Client: What is the starting design, and how does it sit on its target?

Consultant: It is a nanobody against a thioesterase from a Planctomycetota bacterium, with both chains numbered sequentially.

Target: MPAQTHRIRVRYAETDQMGVAHHAAFVTWLEEARIAWMRSNGLSYRDIEASGTMMPVVDVHVIYKRPAKFDDVLEFVTTAKASGPSRVVFATTISRGGDQLAVAEVTIAAVDAAGKPIRIPAEILPLFTA

Starting nanobody: QVQLQESGGGVVGPGGSLRLACAFSGRIDNIDNVAWFRQTPGEERDFVAAIRLRDGSTSYGDFVEGRFTITRDNAKNTVNLQMNFLKPEDTADYYCAATEEDEDGDFTTYWGQGTQVTVSS

This is the structural model for those sequences.
Amino acid sequence: MPAQTHRIRVRYAETDQMGVAHHAAFVTWLEEARIAWMRSNGLSYRDIEASGTMMPVVDVHVIYKRPAKFDDVLEFVTTAKASGPSRVVFATTISRGGDQLAVAEVTIAAVDAAGKPIRIPAEILPLFTA
Amino acid sequence: QVQLQESGGGVVGPGGSLRLACAFSGRIDNIDNVAWFRQTPGEERDFVAAIRLRDGSTSYGDFVEGRFTITRDNAKNTVNLQMNFLKPEDTADYYCAATEEDEDGDFTTYWGQGTQVTVSS
């Protein structure tokens, strides 16, 4: 599926006294970008969960290159790809005006209501391929 | 290596029926999943129906409400979507997607070109 661009303006509450965003803020922003990617493809966590499939985050890997600062407008460009039968990797590049601030991968896993791994549901699998 | 050809679209009145077909050719041994999606211009894509070829299990989008049936014909290498009790809101381009799983567990999806369904009075 195509990459999705999501934009976030850095809020004062997310920064330290020098106006630099805390590294943990990126994890929250990555969740927003993942949800935006899913919605752009007609998916919602709520609907997936109502059908009996849970997709928890099982890994977050962020490489920080440059700081984000208060009032920056950040662009999150996200793609998604199945990684084996039960996992999806969301790859995101985070930039400010063409200047790359971070790169990240967030992995989610398909599980049933009891937490047992299951195959990615057939209704969503085609969206997570090349 | 996999080619899809959709057929069966057309114009029908409300309450009518259409049967869409998705025919596969090429190297089809590793196809795991076949699904139908639909899209109206300016709107997001909707999931319609899917069949998993290994066990025949099926799933349907909520808006289907029991009106559509997805089936596989192994002899013809086709997957069919029987659409009954069609409504104007079912008007869309319908796309078939076949997903292949390779030996390494990687997935590739092949998309058809689409077939138009129009439901009008």

Every structure and outcome here is a computer prediction, not a measurement. The nanobody's CDR2 loop faces target residues Arg119 to Glu123. CDR3 covers the target's Ala82, Pro85, Leu125 and Thr129, while framework residues Phe37 and Trp111 rest on its Pro126. All replacements are in the nanobody.

Client: What comes of Asp32Asn in CDR1 with Ser59Leu in CDR2?

Consultant: A predicted loss, with no reliable placement on the target. Asp32 only grazes the target's Arg119, while Ser59 hydrogen-bonds to its Glu123. Removing either the charge or the hydroxyl could be responsible.

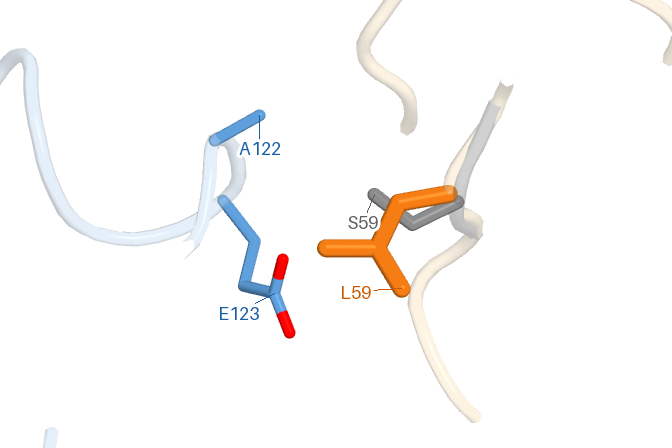
Ser59Leu near target Ala122 and Glu123, overlaid on the earlier pose, with the old side chain gray, the new one orange and the target blue. Only one of the repeated predictions is pictured each time, with dashes for its possible hydrogen bonds; some don't hold up in repeat predictions, and the text doesn't count them.

Client: How about Arg52Tyr in CDR2 with Gly105Met in CDR3?

Consultant: The pair is predicted to improve binding and becomes the baseline. Arg52 hydrogen-bonds to the backbone of the target's Ile120 but sits near its Arg119, positive against positive. Neutral Tyr52 lies against the target's Ala122 and bonds to its backbone. Met105 gains a backbone hydrogen bond with target Gly84, as do nanobody residues 107 and 109 with target Ala130. Relief of repulsion is plausible, but this step cannot apportion credit.

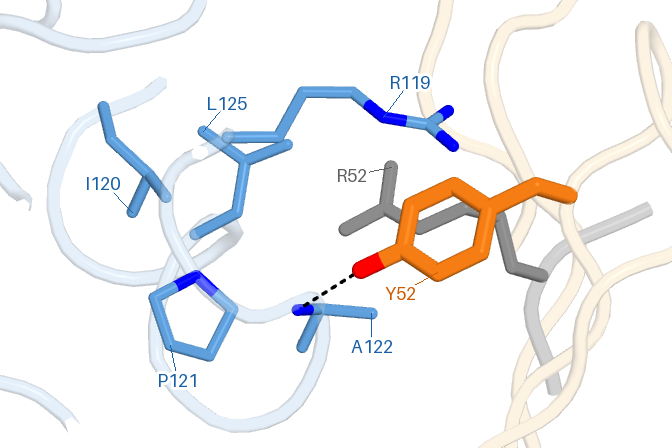
Arg52Tyr beside target Arg119, Ile120 and Ala122.

Client: And Tyr52Lys with Thr108Ser in CDR3?

Consultant: A large predicted loss, leaving no dependable pose. Lysine removes the ring against the target's Ala122 and returns positive charge near its Arg119. Thr108 only brushes the target's Thr129 and Ala130, so position 52 is the likelier cause.

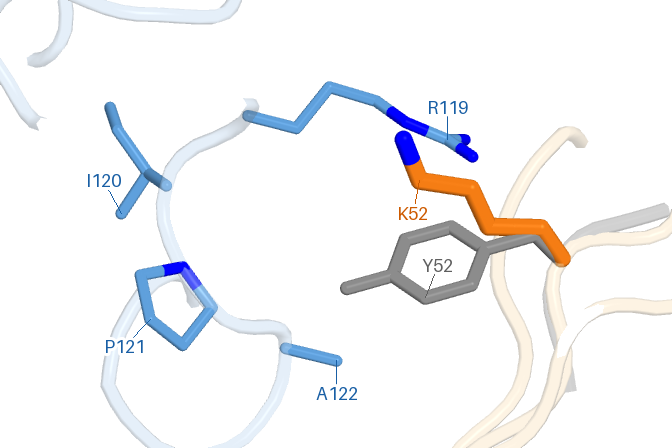
Tyr52Lys near target Arg119 and Ala122, overlaid on the earlier pose.

Client: What do Ala50Val and Ser57Trp do in CDR2?

Consultant: They are predicted to impair binding severely, and the placement becomes uncertain. Ala50 just reaches the target's Ala122, and Ser57 has no consistent partner. Both side chains grow, so crowding is possible, though the contacts do not settle it.

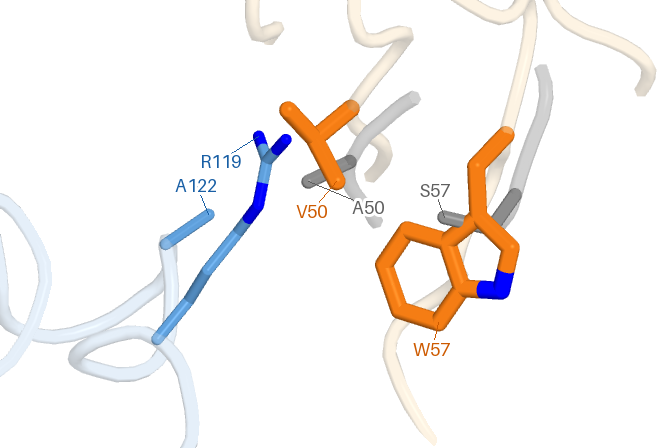
Ala50Val and Ser57Trp with target Arg119 and Ala122.

Client: What about Glu101Gln in CDR3?

Consultant: That is a predicted loss. Glutamate skims the target's Pro85, and glutamine skims both Gly84 and Pro85, which explains little. The negative charge may be useful near the target's Arg119, its salt-bridge partner in the starting design.

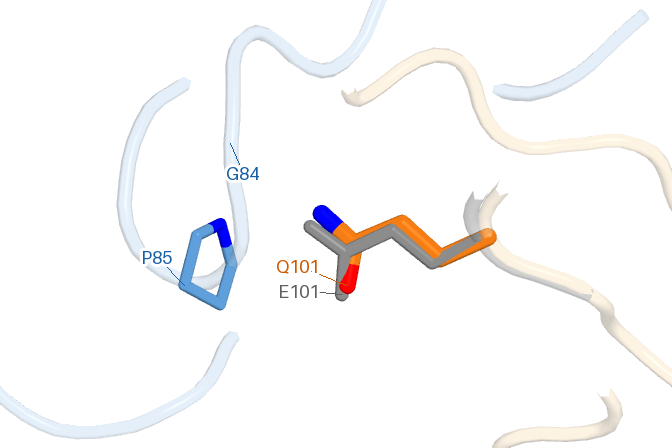
Glu101Gln beside target Gly84 and Pro85.

Client: And Asp106Glu, in the same loop?

Consultant: Predicted binding is essentially unchanged, so the baseline stays. Either acid forms a salt bridge with the target's Lys81. The longer glutamate also leans on that lysine, while nanobody Tyr52 loses its packing with target Ala122.

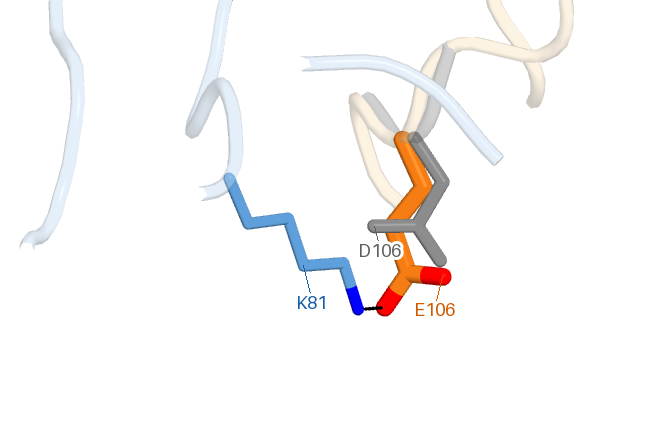
Asp106Glu beside target Lys81.

Client: How do Thr99Ile and Asp106Trp fare in CDR3?

Consultant: Together they give a predicted loss. Ile99 extends threonine's contact with the target's Leu125 to Pro126, and Trp106 spreads over its Lys81, Ala82 and Ser83. But the Lys81 salt bridge disappears, along with the backbone bond from nanobody Thr109 to target Ala130. Added nonpolar contact apparently fails to compensate.

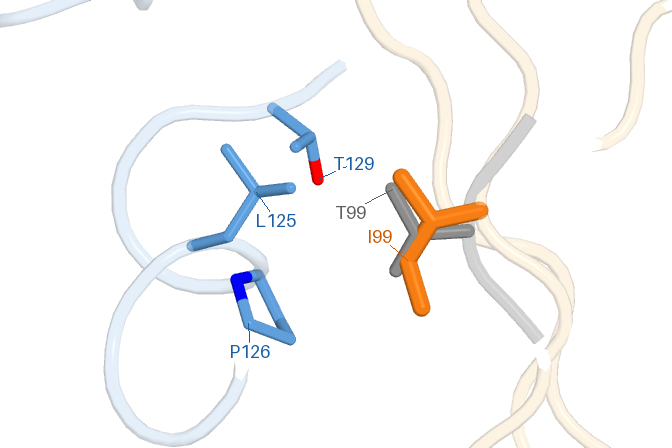
Thr99Ile among target Leu125, Pro126 and Thr129.

Client: What does Tyr52Lys do alone?

Consultant: It is predicted to impair binding greatly, with no credible pose. So the earlier loss does not require Thr108Ser. A flexible cation seems a poor substitute for the ring at the target's Ala122, probably because Arg119 is so close.

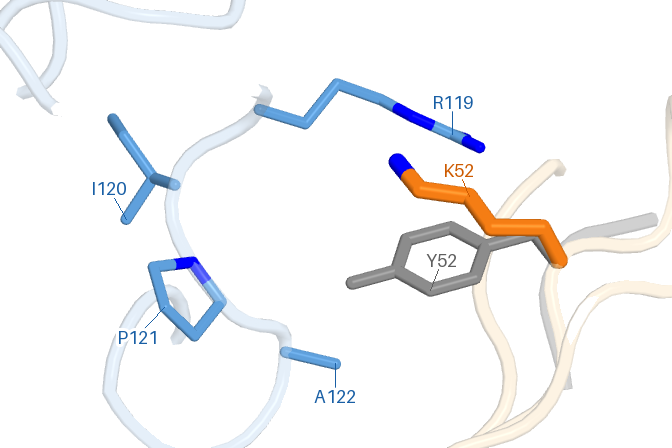
Tyr52Lys with target Arg119 through Ala122, overlaid on the earlier pose.

Client: And Tyr52Asn with Thr109Ile in CDR3?

Consultant: The predicted loss is large, and the pose is unresolved. Asparagine is neutral but lacks tyrosine's broad surface. Thr109 touches the target's Pro126 and hydrogen-bonds to its Thr129, and isoleucine has no hydroxyl to offer. Either replacement could be the cause.

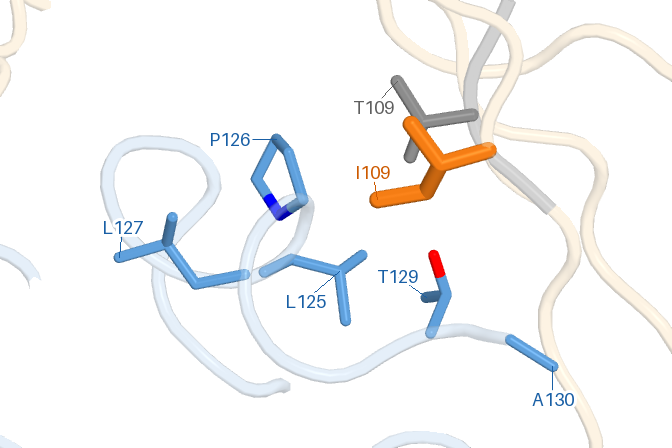
Thr109Ile near target Pro126, Thr129 and Ala130.

Client: What happens with Phe107Trp in CDR3?

Consultant: A predicted gain, making this the baseline. Tryptophan keeps phenylalanine's contacts with the target's Ala82, Gly84, Pro85, Leu125 and Thr129, and the backbone bond to Ala130. It adds a hydrogen bond to the Gly84 backbone. This largely nonpolar patch appears to suit a bigger ring that can also donate a hydrogen bond.

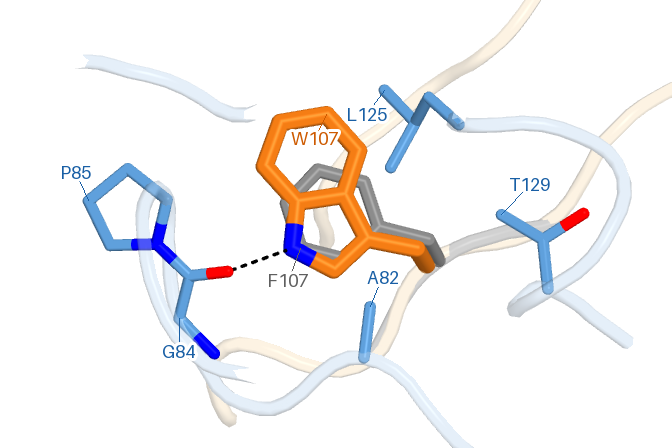
Phe107Trp among target Ala82, Gly84, Pro85, Leu125 and Thr129.

Client: How about Asn33Leu in CDR1?

Consultant: It brings a large predicted loss. Asparagine lightly touches the target's Ala122 and Leu125, whereas leucine presses on both and on Pro126. Meanwhile, nanobody Phe37 loses target Glu123, Trp111 loses Pro126, and Thr109 loses its Ala130 bond. New contacts form elsewhere, suggesting that leucine shifts the interface into a poorer fit.

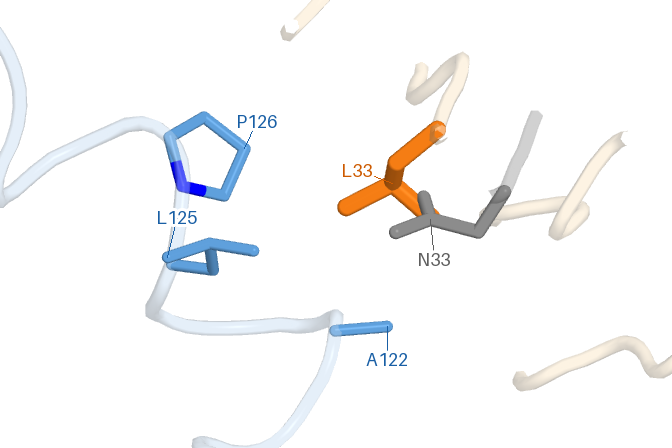
Asn33Leu beside target Ala122, Leu125 and Pro126.

Client: And Trp107Asp with Thr109Leu?

Consultant: These are predicted to impair binding sharply, and no trustworthy pose emerges. Aspartate swaps the ring on the target's Pro85 and Leu125 for a small charged group, and leucine lacks the hydroxyl for bonding to its Thr129. Both look unfavorable, but their effects cannot be separated.

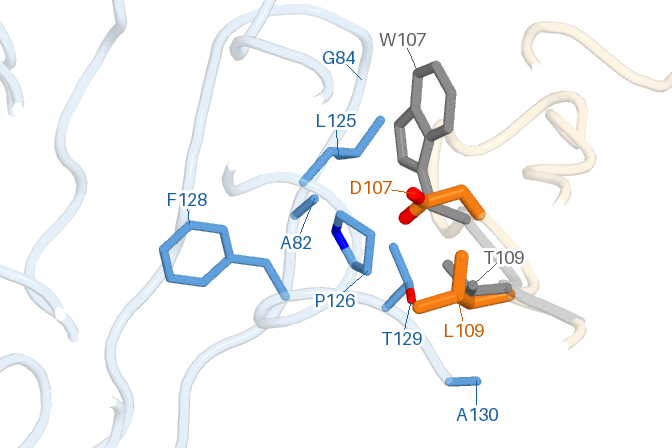
Trp107Asp and Thr109Leu near target Gly84, Leu125, Pro126 and Thr129, overlaid on the earlier pose.

Client: What about Asp32Tyr with Met105Gly?

Consultant: This is a predicted gain, and both carry into the baseline. Position 32 trades a salt bridge with the target's Arg119 for ring contact with its Pro85 and Leu125, while nanobody Ser57 picks up a hydrogen bond to Arg119. Gly105 gives up contact with target Gly84, and Trp107 loses its hydrogen bond there. Tyrosine's packing may outweigh these losses, though neither replacement is tested alone.

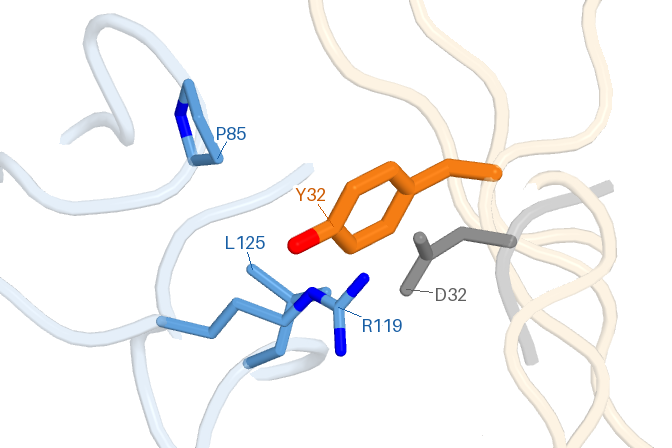
Asp32Tyr with target Pro85, Arg119 and Leu125.

Client: How does Tyr32Val with Asn33Leu turn out?

Consultant: As a large predicted loss. Valine loses the ring's hold on the target's Pro85 and Leu125, and Leu33 again presses on its Ala122, Leu125 and Pro126. Nanobody Thr99 slips off Leu125, and Trp107 off Thr129. Since Asn33Leu is damaging alone, valine's share is unclear.

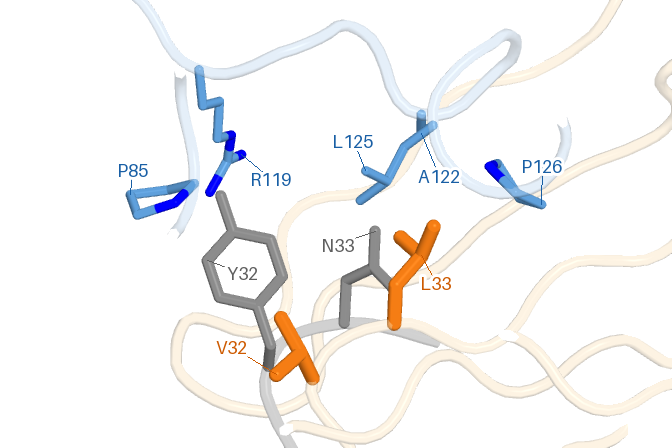
Asn33Leu and Tyr32Val near target Pro85, Ala122, Leu125 and Pro126.

Client: And Tyr52Arg with Trp107Phe?

Consultant: Restoring these starting residues is predicted to impair binding heavily, with no secure pose. In the baseline, Tyr52 rests against the target's Arg119, so arginine would probably bring like charges together. Phenylalanine also offers less surface to the patch around target Pro85.

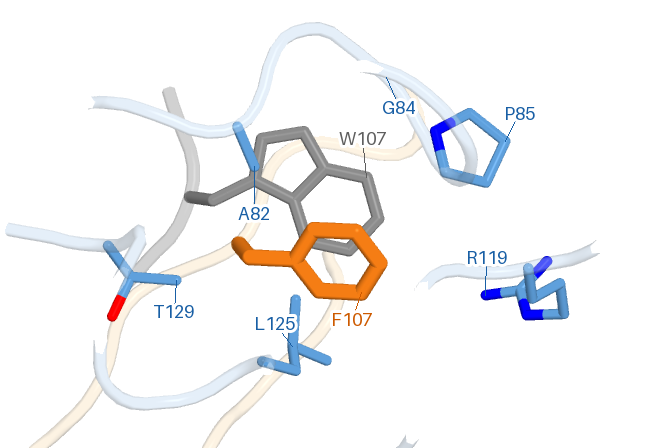
Trp107Phe among target Ala82, Gly84, Pro85, Leu125 and Thr129.

Client: Which design is best overall?

Consultant: The one carrying Asp32Tyr, Arg52Tyr and Phe107Trp, a large predicted gain over the start with a confidently modelled interface.

Final nanobody: QVQLQESGGGVVGPGGSLRLACAFSGRIDNIYNVAWFRQTPGEERDFVAAIYLRDGSTSYGDFVEGRFTITRDNAKNTVNLQMNFLKPEDTADYYCAATEEDEDGDWTTYWGQGTQVTVSS

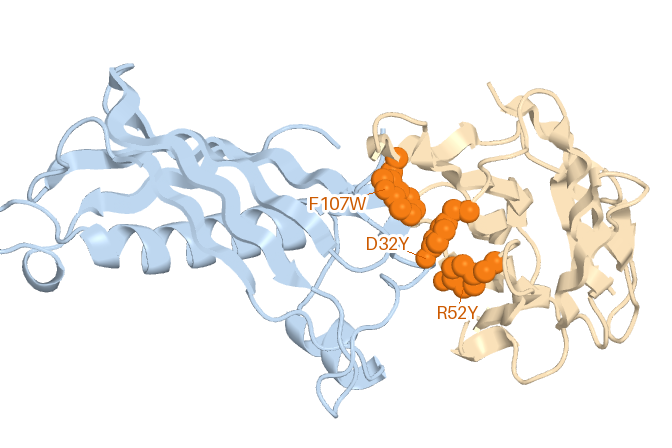
The final complex, with the target pale blue, the nanobody pale orange and side chains that differ from the start as orange spheres.

Client: What does this target want from a binder?

Consultant: The predictions favor aromatic cover for the target's Pro85 and Leu125, supplied by Trp107 and probably helped by Tyr32. Around its Arg119 they favor neutral or acidic partners: Tyr52 packs, Asp55 forms a salt bridge and Ser57 hydrogen-bonds. Thr109 bonds to the target's Thr129 and Ala130, while Phe37, Phe47 and Trp111 cover its Ala122, Glu123 and Pro126. Glutamate is preferred to glutamine at 101, and either acid at 106 suits the target's Lys81.

They disfavor positive charge at 52 and leucine at 33. Less certainly, because the evidence comes from paired replacements, they argue against added bulk at 50 and 57, a small acid at 107 and losing the hydroxyl at 59 or 109. More hydrophobic contact is not enough if it displaces the contacts already there.